# Designing a nanobody against a cyanobacterial DUF86 protein

The target, a DUF86 domain-containing protein from Cyanophyceae: MPSREFELRIQDMLTEIEVVEDTVKDLNFETFAQNQQALRVILYGLAVIGEAVAKTIDELETQDSNIPWRQIRGLRNMVIHEYFRVDLVLIWQTIQEDLPMLKESLLHIQNNLRDTK

The starting nanobody: DVQLQESGGGLVQAGGSLRLSCAASGSLISFYRTGWWRQAPGKEREFVARITFLGFISLADSVKGRFTISIDSAENTLALQMNRLKPEDTAVYYCFAQSYSDYWGQGTQVTVSS

Predicted starting complex, target first:
């Protein structure tokens, strides 16, 4: 059975994805690119997601080995080491294309964990 | 300015396998989307497979279970492993990568004989 800590880390990732989604909800790329406050919220959220994956990667791969957990873990390094040089277009497209797929995968794992089967 | 070069196309019997490769002049991991499209004679170009920046994979329904897409970061190549090929897979296969601009390869012919 997965630990309580694993379940809490899944919830932490889902929470951060929702914060990022809410932050960009009314933005387009141009307004996003000029919004330093939104950018900092997003970078923090991506770093938290990457760190949560790093802490739980063995169990995440047990739950679903088809998800690119190792590359998602790399978000932490991208944010920490590339803070000043972060590519805004890349960040924007990650939010638009990758985060919805990660969210769906995490929800599926969360539902399976609470399933008595 | 990014250039894409496909290789690995050819003629193969139904049920066989081919591996397509796409070499890029720029780093593939810096694109938000890389993948493969194909165009059969007299048909519109259709989606085959895609990898996002974080590595999520999407495959067209017609190729799921038969085709595998991957990026080799060390070799800076995008690959399409095609197994259990069918005559309907016959097409020109195009590599693509997307950043600020869309980049397409010249295409490589895959012909599957019955």
């Amino acid at each position: 059975m997965p630990s309580r800590e694993f379940e809490l880390r899944i919830q932490d990732m889902l929470t951060e994805i929702e914060v990022v989604e809410d932050t960009v909800k009314d933005l387009n790329f141009e307004t996003f690119a000029q919004n330093q406050q939104a950018l900092r919220v997003i970078l923090y959220g991506l770093a938290v997601i990457g760190e949560a994956v790093a802490k739980t990667i063995d169990e995440l791969e047990t739950q679903d080995s088809n998800i690119p957990w190792r590359q998602i873990r790399g978000l932490r390094n991208m944010v920490i080491h590339e803070y000043f040089r972060v590519d805004l277009v890349l960040i924007w497209q990650t939010i638009q294309e990758d985060l919805p797929m990660l969210k769906e995968s995490l929800l599926h794992i969360q539902n399976n964990l609470r399933d008595t089967k | 300015d990014v250039q894409l070069q496909e290789s690995g196309g050819g003629l193969v019997q139904a049920g066989g396998s081919l591996r397509l490769s796409c070499a890029a002049s720029g780093s593939l991991i810096s694109f938000y989307r890389t993948g493969w499209w194909r165009q059969a004679p007299g048909k519109e170009r259709e989606f085959v497979a895609r990898i996002t920046f974080l590595g999520f994979i999407s495959l067209a329904d017609s190729v799921k279970g038969r085709f595998t897409i991957s990026i080799d970061s060390a070799e800076n190549t995008l690959a399409l492993q095609m197994n259990r090929l069918k005559p309907e897979d016959t097409a020109v296969y195009y590599c693509f990568a997307q950043s600020y601009s869309d980049y397409w390869g010249q295409g490589t012919q895959v012909t599957v004989s019955s």

The nanobody sits on a largely helical surface. Its CDR2 loop covers a hydrophobic patch around target Ile72, Leu75 and Leu102, while CDR1 and CDR3 approach the stretch from Val89 to Glu97.

All structures and binding effects here are computed, not measured. Numbering runs sequentially along each chain, without an antibody scheme. Edited residues belong to the binder, and the residues they touch belong to the target.

## Around target Val89 and Glu97

Trial 1 changes tyrosine 32 to glycine, arginine 33 to serine and tyrosine 100 to leucine. Both tyrosines rest on Val89, Tyr32 also meets Gln93, and Arg33 forms a salt bridge with Glu97. Does the variant hold the target more tightly?

Result: Seemingly yes, by prediction, and all three edits are kept. Leu100 packs against Phe29 as well as Val89, while Gly32 and Ser33 only graze the target and binder Phe56 loses Asp98. Leucine may suit that hydrophobic pair, but no edit is tested alone.

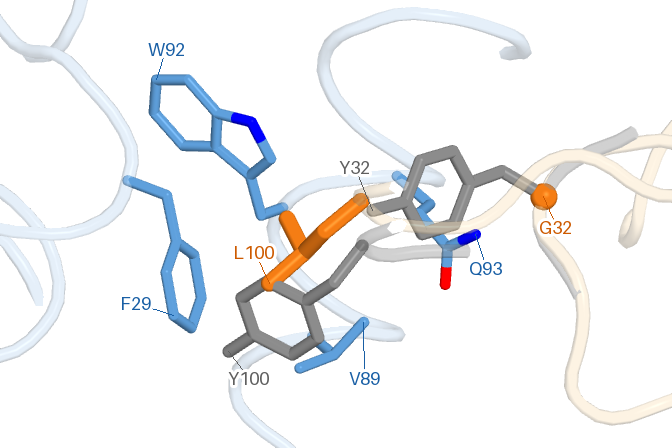
Tyrosine 100 to leucine and tyrosine 32 to glycine near target Phe29, Val89 and Gln93, with the old binder laid onto the new pose (old side chains gray, new orange, target blue). Dashes in these pictures mark polar contacts in a single prediction; the text goes by what most predictions agree on, which may be fewer bonds.

Trial 2 changes glutamine 98, which brushes Gln93 and Glu97, to arginine. Would this outcompete the best design so far?

Result: It is predicted to, and the edit is kept. Contact remains light, but a positive charge near acidic Glu97 plausibly helps.

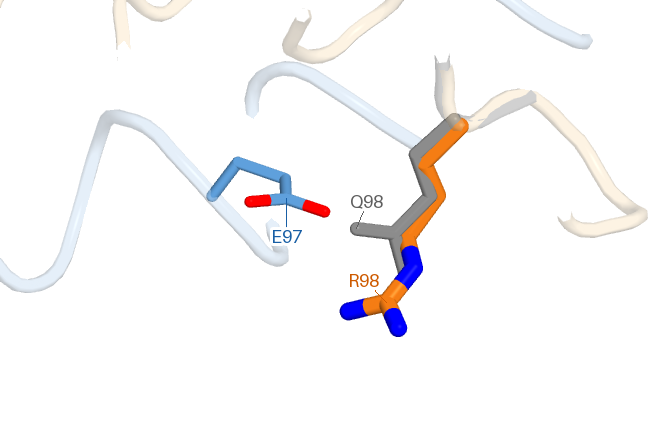
Glutamine 98 to arginine, with target Glu97.

## Beside target Met101 and Leu90

Trial 3 changes serine 58, at the edge of Met101, to glutamine. Is the variant a stronger or weaker binder?

Result: Neither; it is predicted to be about on par and is not kept. The longer side chain still only skims Met101.

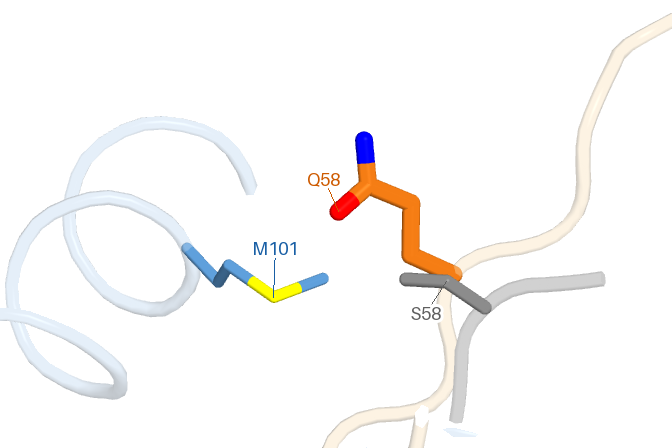
Serine 58 to glutamine, with target Met101.

Trial 4 changes phenylalanine 31, which grazes Leu90, to methionine. Is that a help, a hindrance or neither?

Result: Neither, as modelled, so Phe31 stays. Met31 finds no steady partner, and a hydrogen bond that binder Ser33 has by now formed with Glu97 disappears at no evident cost.

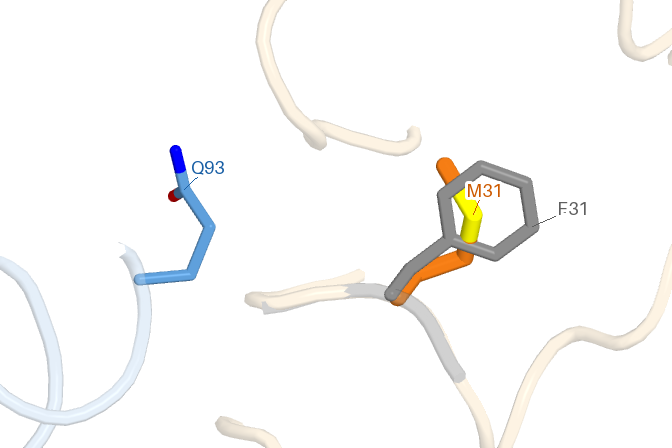
Phenylalanine 31 to methionine, with target Gln93.

## CDR2 and its neighbours

Trial 5 changes phenylalanine 56 to proline, serine 58 to isoleucine and serine 99 to alanine. Phe56 nestles among Ile67, Pro68, Ile72, Asp98, Met101 and Leu102, Ser58 skims Met101, and Ser99 has a backbone hydrogen bond to Gln93. Does this affect binding at all?

Result: Yes, predicted binding weakens greatly, and no reliable pose emerges. Removing the ring from its hydrophobic pocket is a likely cause, though not an isolated one.

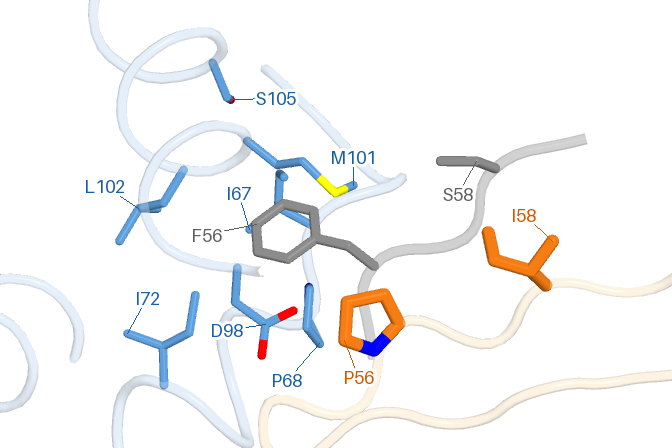
Phenylalanine 56 to proline and serine 58 to isoleucine, with target Ile67, Ile72, Met101 and Leu102.

Trial 6 changes threonine 52 to lysine, phenylalanine 53 to tyrosine and leucine 100 to arginine. Thr52 hydrogen-bonds to Asp98, Phe53 lies on Leu90, and Leu100 covers Phe29 and Val89. Does the grip tighten?

Result: No, the predicted grip loosens sharply. Tyr53 adds Met78 and a backbone hydrogen bond to Gln71, but Lys52 loses the bond to Asp98, Arg100 loses Phe29, and binder Ser33 releases Glu97. These losses probably outweigh the gains.

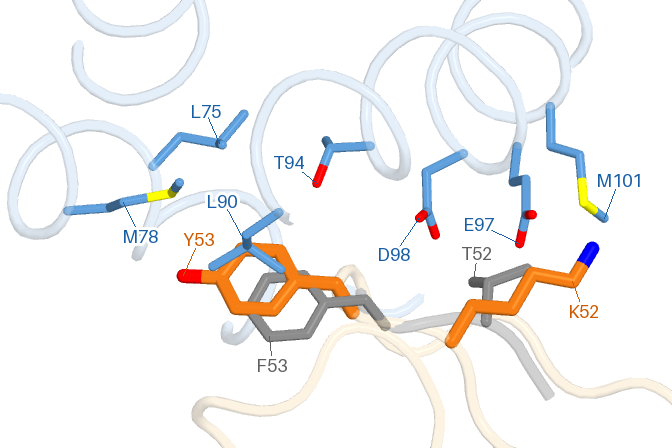
Phenylalanine 53 to tyrosine and threonine 52 to lysine, with target Met78, Leu90 and Asp98.

Trial 7 changes serine 30 to threonine, serine 33 to asparagine, threonine 52 to serine and phenylalanine 56 to tryptophan. In order, the originals graze Leu90, bond to Glu97, bond to Asp98 and fill the Ile72 pocket. Would the variant outcompete the best design so far?

Result: It is expected to lose badly, and its placement is uncertain. Each edit is chemically modest, but together they may disturb both hydrogen bonds and crowd the pocket.

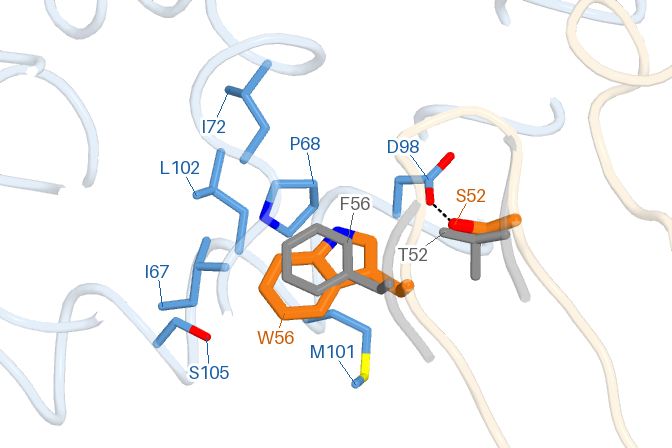
Phenylalanine 56 to tryptophan and threonine 52 to serine, with target Ile72, Asp98 and Leu102.

Trial 8 changes phenylalanine 31 to tyrosine, arginine 50 to aspartate and phenylalanine 53 to methionine. Both rings touch Leu90, Phe31 only faintly, and Arg50 forms a salt bridge with Glu97. Stronger or weaker?

Result: Far weaker, by prediction. Met53 keeps Leu90, but Tyr31 and Asp50 make no lasting contact. Binder Ser33 also loses its bond to Glu97, and binder Leu54 leaves Thr94. Putting an acid where arginine paired with Glu97 is probably costly.

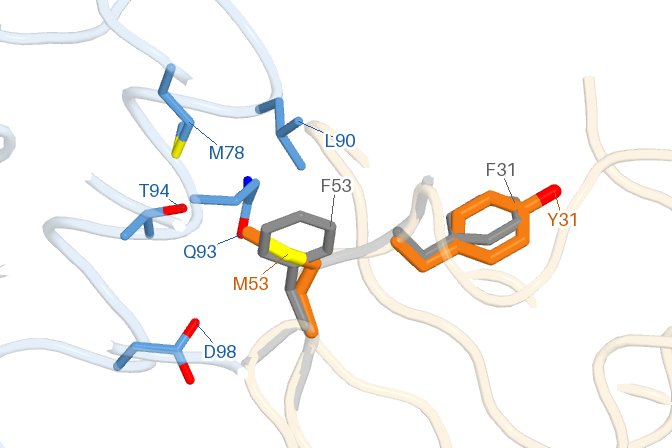
Phenylalanine 53 to methionine and phenylalanine 31 to tyrosine, with target Leu90, Gln93 and Thr94.

Trial 9 changes arginine 50 to tyrosine, phenylalanine 53 to isoleucine, isoleucine 57 to threonine and serine 99 to valine. The originals respectively pair with Glu97, lie on Leu90, brush Met101 and bond through the backbone to Gln93. Help or hindrance?

Result: A predicted hindrance. Tyr50 packs against and hydrogen-bonds to Glu97, while Ile53 keeps Leu90 and adds Gln93 and a backbone bond to Asp98. Thr57 loses contact and Val99 loses the Gln93 bond. A neutral partner may serve Glu97 less well than a charged one.

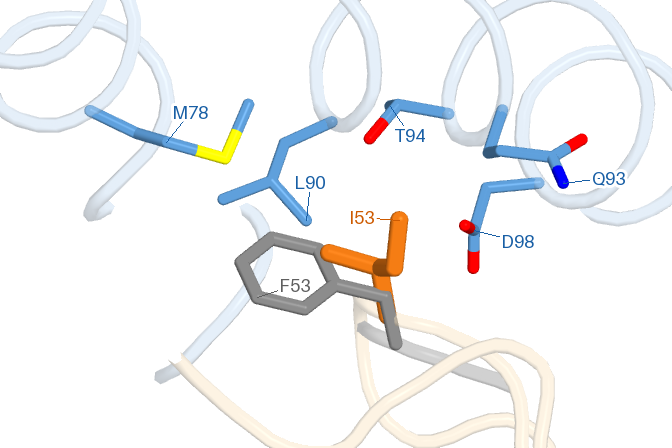
Phenylalanine 53 to isoleucine, with target Leu90, Gln93 and Asp98.

Trial 10 changes phenylalanine 31 to methionine, threonine 34 to valine, phenylalanine 53 to arginine and serine 58 to glutamine. Phe31 grazes Leu90, Phe53 packs against it, Ser58 skims Met101, and Thr34 has no steady partner. Does binding change?

Result: Yes, it is predicted to strengthen, and all four edits are kept. Arg53 lies on Leu90, Gln58 packs against Met101, Met31 brushes Gln93 and Val34 stays off the target. Binder Leu54 loses Thr94, and binder Ser99 loses its backbone bond. Met31 and Gln58 were each neutral alone, which points to Arg53, Val34 or the combination; the contacts do not settle which.

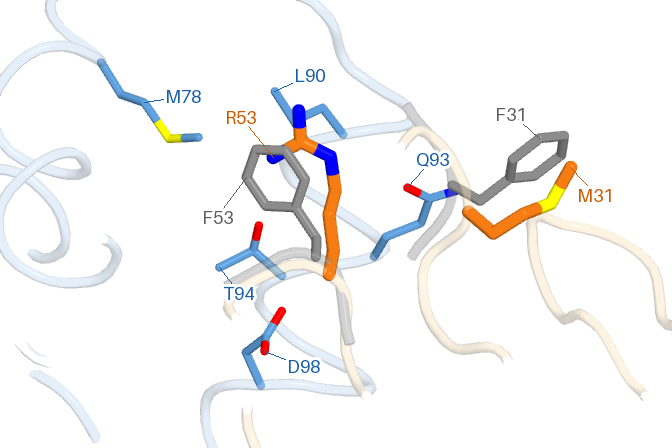
Phenylalanine 53 to arginine and phenylalanine 31 to methionine, with target Leu90, Gln93 and Asp98.

## Along target Gln93, Glu97 and Asp98

Trial 11 changes methionine 31 to phenylalanine, glycine 32 to alanine, glutamine 58 to glutamate and serine 99 to aspartate. Met31 and Gly32 brush Gln93, Gln58 rests on Met101, and Ser99 now has a hydrogen bond to Gln93. Does the variant hold on more tightly?

Result: No, its modelled grip is much looser. Phe31 loses contact, Ala32 presses on Gln93 and Glu97, Glu58 keeps Met101, and Asp99 drops the hydrogen bond. Crowding at position 32 and two new acids facing an acidic site may both contribute.

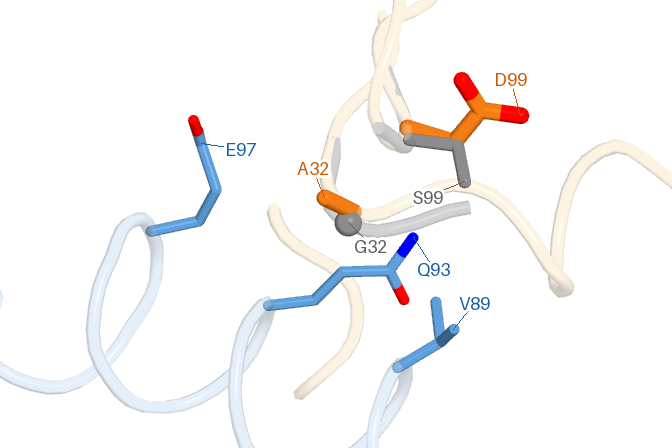
Glycine 32 to alanine and serine 99 to aspartate, with target Val89, Gln93 and Glu97.

Trial 12 changes serine 33, which packs against and hydrogen-bonds to Glu97, to glycine. Would this outcompete the best design so far?

Result: It is predicted to lose by a wide margin. Gly33 has no steady contact. Since the hydrogen bond vanished harmlessly in trial 4, lost packing or a floppier loop may matter too.

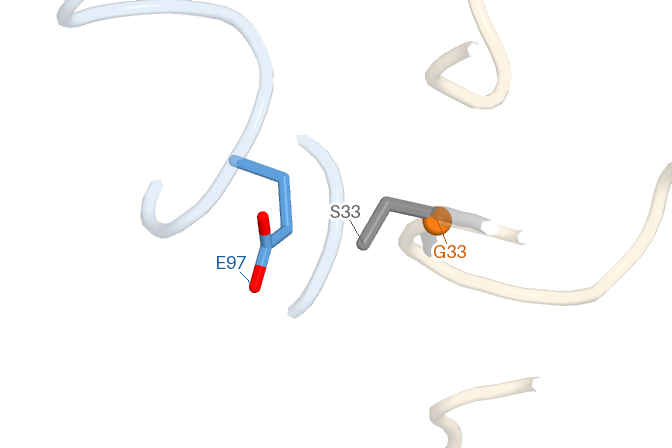
Serine 33 to glycine, with target Glu97.

Trial 13 changes arginine 50 to histidine, leucine 54 to lysine, glycine 55 to glutamate and glutamine 58 to tryptophan. Arg50 pairs with Glu97, Leu54 packs on Gln71, Leu75 and Asp98, Gly55 grazes Pro68 and Asp98, and Gln58 rests on Met101. Stronger or weaker?

Result: Much weaker in the prediction, with no dependable pose. Plausibly the salt bridge goes, and two charges land against a largely hydrophobic patch.

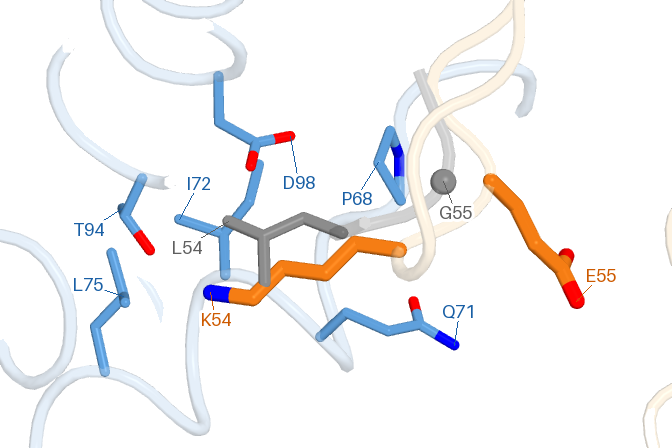
Leucine 54 to lysine and glycine 55 to glutamate, with the variant laid onto the earlier pose beside target Pro68, Leu75 and Asp98.

Trial 14 changes glycine 32, which lightly touches Gln93 and Glu97, to leucine. Help, hindrance or neither?

Result: A large predicted hindrance, leaving the pose unresolved. Tyrosine fitted here in the starting design, so the present loop may sit closer to the target or depend on glycine's backbone freedom.

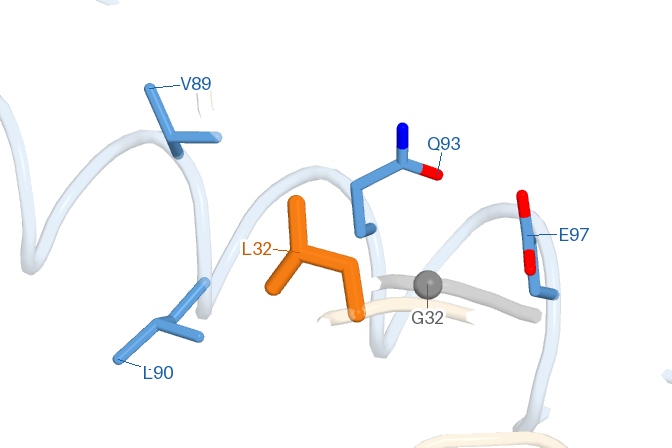
Glycine 32 to leucine, with target Val89, Gln93 and Glu97.

Trial 15 changes serine 30 to threonine, glycine 32 to threonine and serine 99 to valine. Ser30 and Gly32 brush Gln93, and Ser99 hydrogen-bonds to it. Does this do anything to binding?

Result: Yes, computed binding falls steeply. Thr32 packs against and bonds to Gln93, but Thr30 loses contact, Val99 loses the hydrogen bond, and binder Ser33 loses its bond to Glu97. The added side chain at 32 may displace its neighbours.

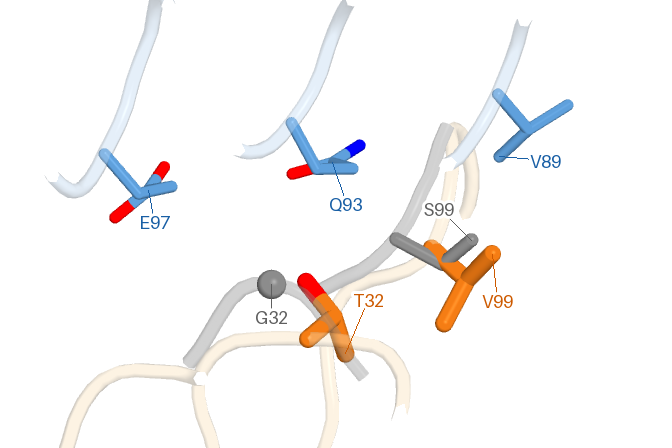
Glycine 32 to threonine and serine 99 to valine, with target Val89, Gln93 and Glu97.

Trial 16 changes glycine 32 to serine, leucine 54 to valine, phenylalanine 56 to glycine and leucine 100 to methionine. Gly32 skims Gln93 and Glu97, while the others cover Leu75, the Ile72 pocket, and Phe29 and Val89, respectively. Does the grip tighten?

Result: No, it is predicted to loosen greatly, and the nanobody docks differently. Ser32 meets Glu16, Tyr44 and Val48, Val54 meets Thr15, Met100 meets Ala47, and Gly56 has no steady partner. Shrinking two hydrophobic anchors probably helps undo the original pose.

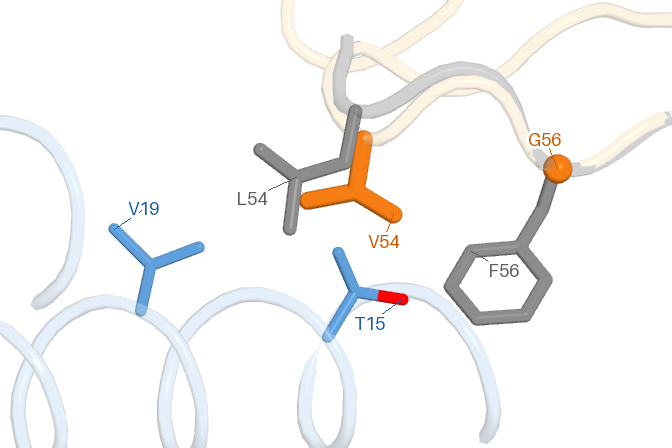
Leucine 54 to valine and phenylalanine 56 to glycine, with the old binder laid onto the new pose near target Thr15 and Val19.

## The interface as a whole

The overall best design comes from trial 10 and carries the edits of trials 1 and 2. It is predicted to bind far better than the start, with a confidently modelled interface.

Its sequence: DVQLQESGGGLVQAGGSLRLSCAASGSLISMGSVGWWRQAPGKEREFVARITRLGFIQLADSVKGRFTISIDSAENTLALQMNRLKPEDTAVYYCFARSLSDYWGQGTQVTVSS

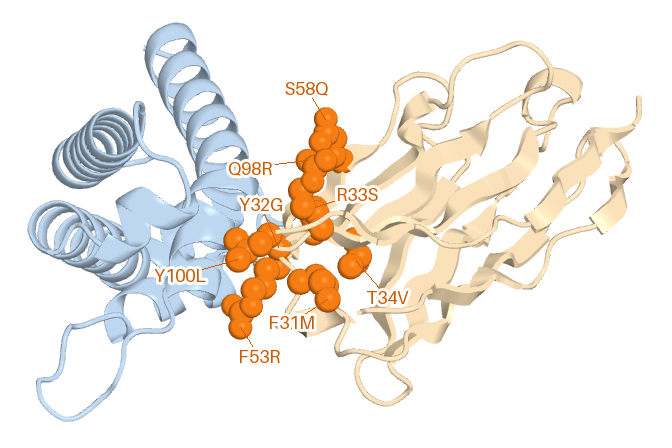
The final complex, with the target pale blue, the binder pale orange and side chains that differ from the start as orange spheres.

The predictions favor hydrophobic anchors on the binder: Phe56 among target Ile67, Pro68, Ile72, Met101 and Leu102, Leu54 against target Leu75, and Leu100 on target Phe29 and Val89. Binder position 53 reaches target Leu90 with varied side chains, and arginine is the one retained.

They also favor positive charges and small hydroxyl groups along the polar stretch. Binder Arg50 and Arg98 both form salt bridges with target Glu97 in the final model, while binder Ser33, Thr52 and Ser99 hydrogen-bond to target Glu97, Asp98 and Gln93, respectively.

In this design, the predictions argue against glycine at binder position 33 and against replacing Gly32, most directly with leucine. With less certainty, because those edits came in groups, they discourage replacing Arg50, Leu54 or Phe56 and adding acids near target Glu97 and Asp98.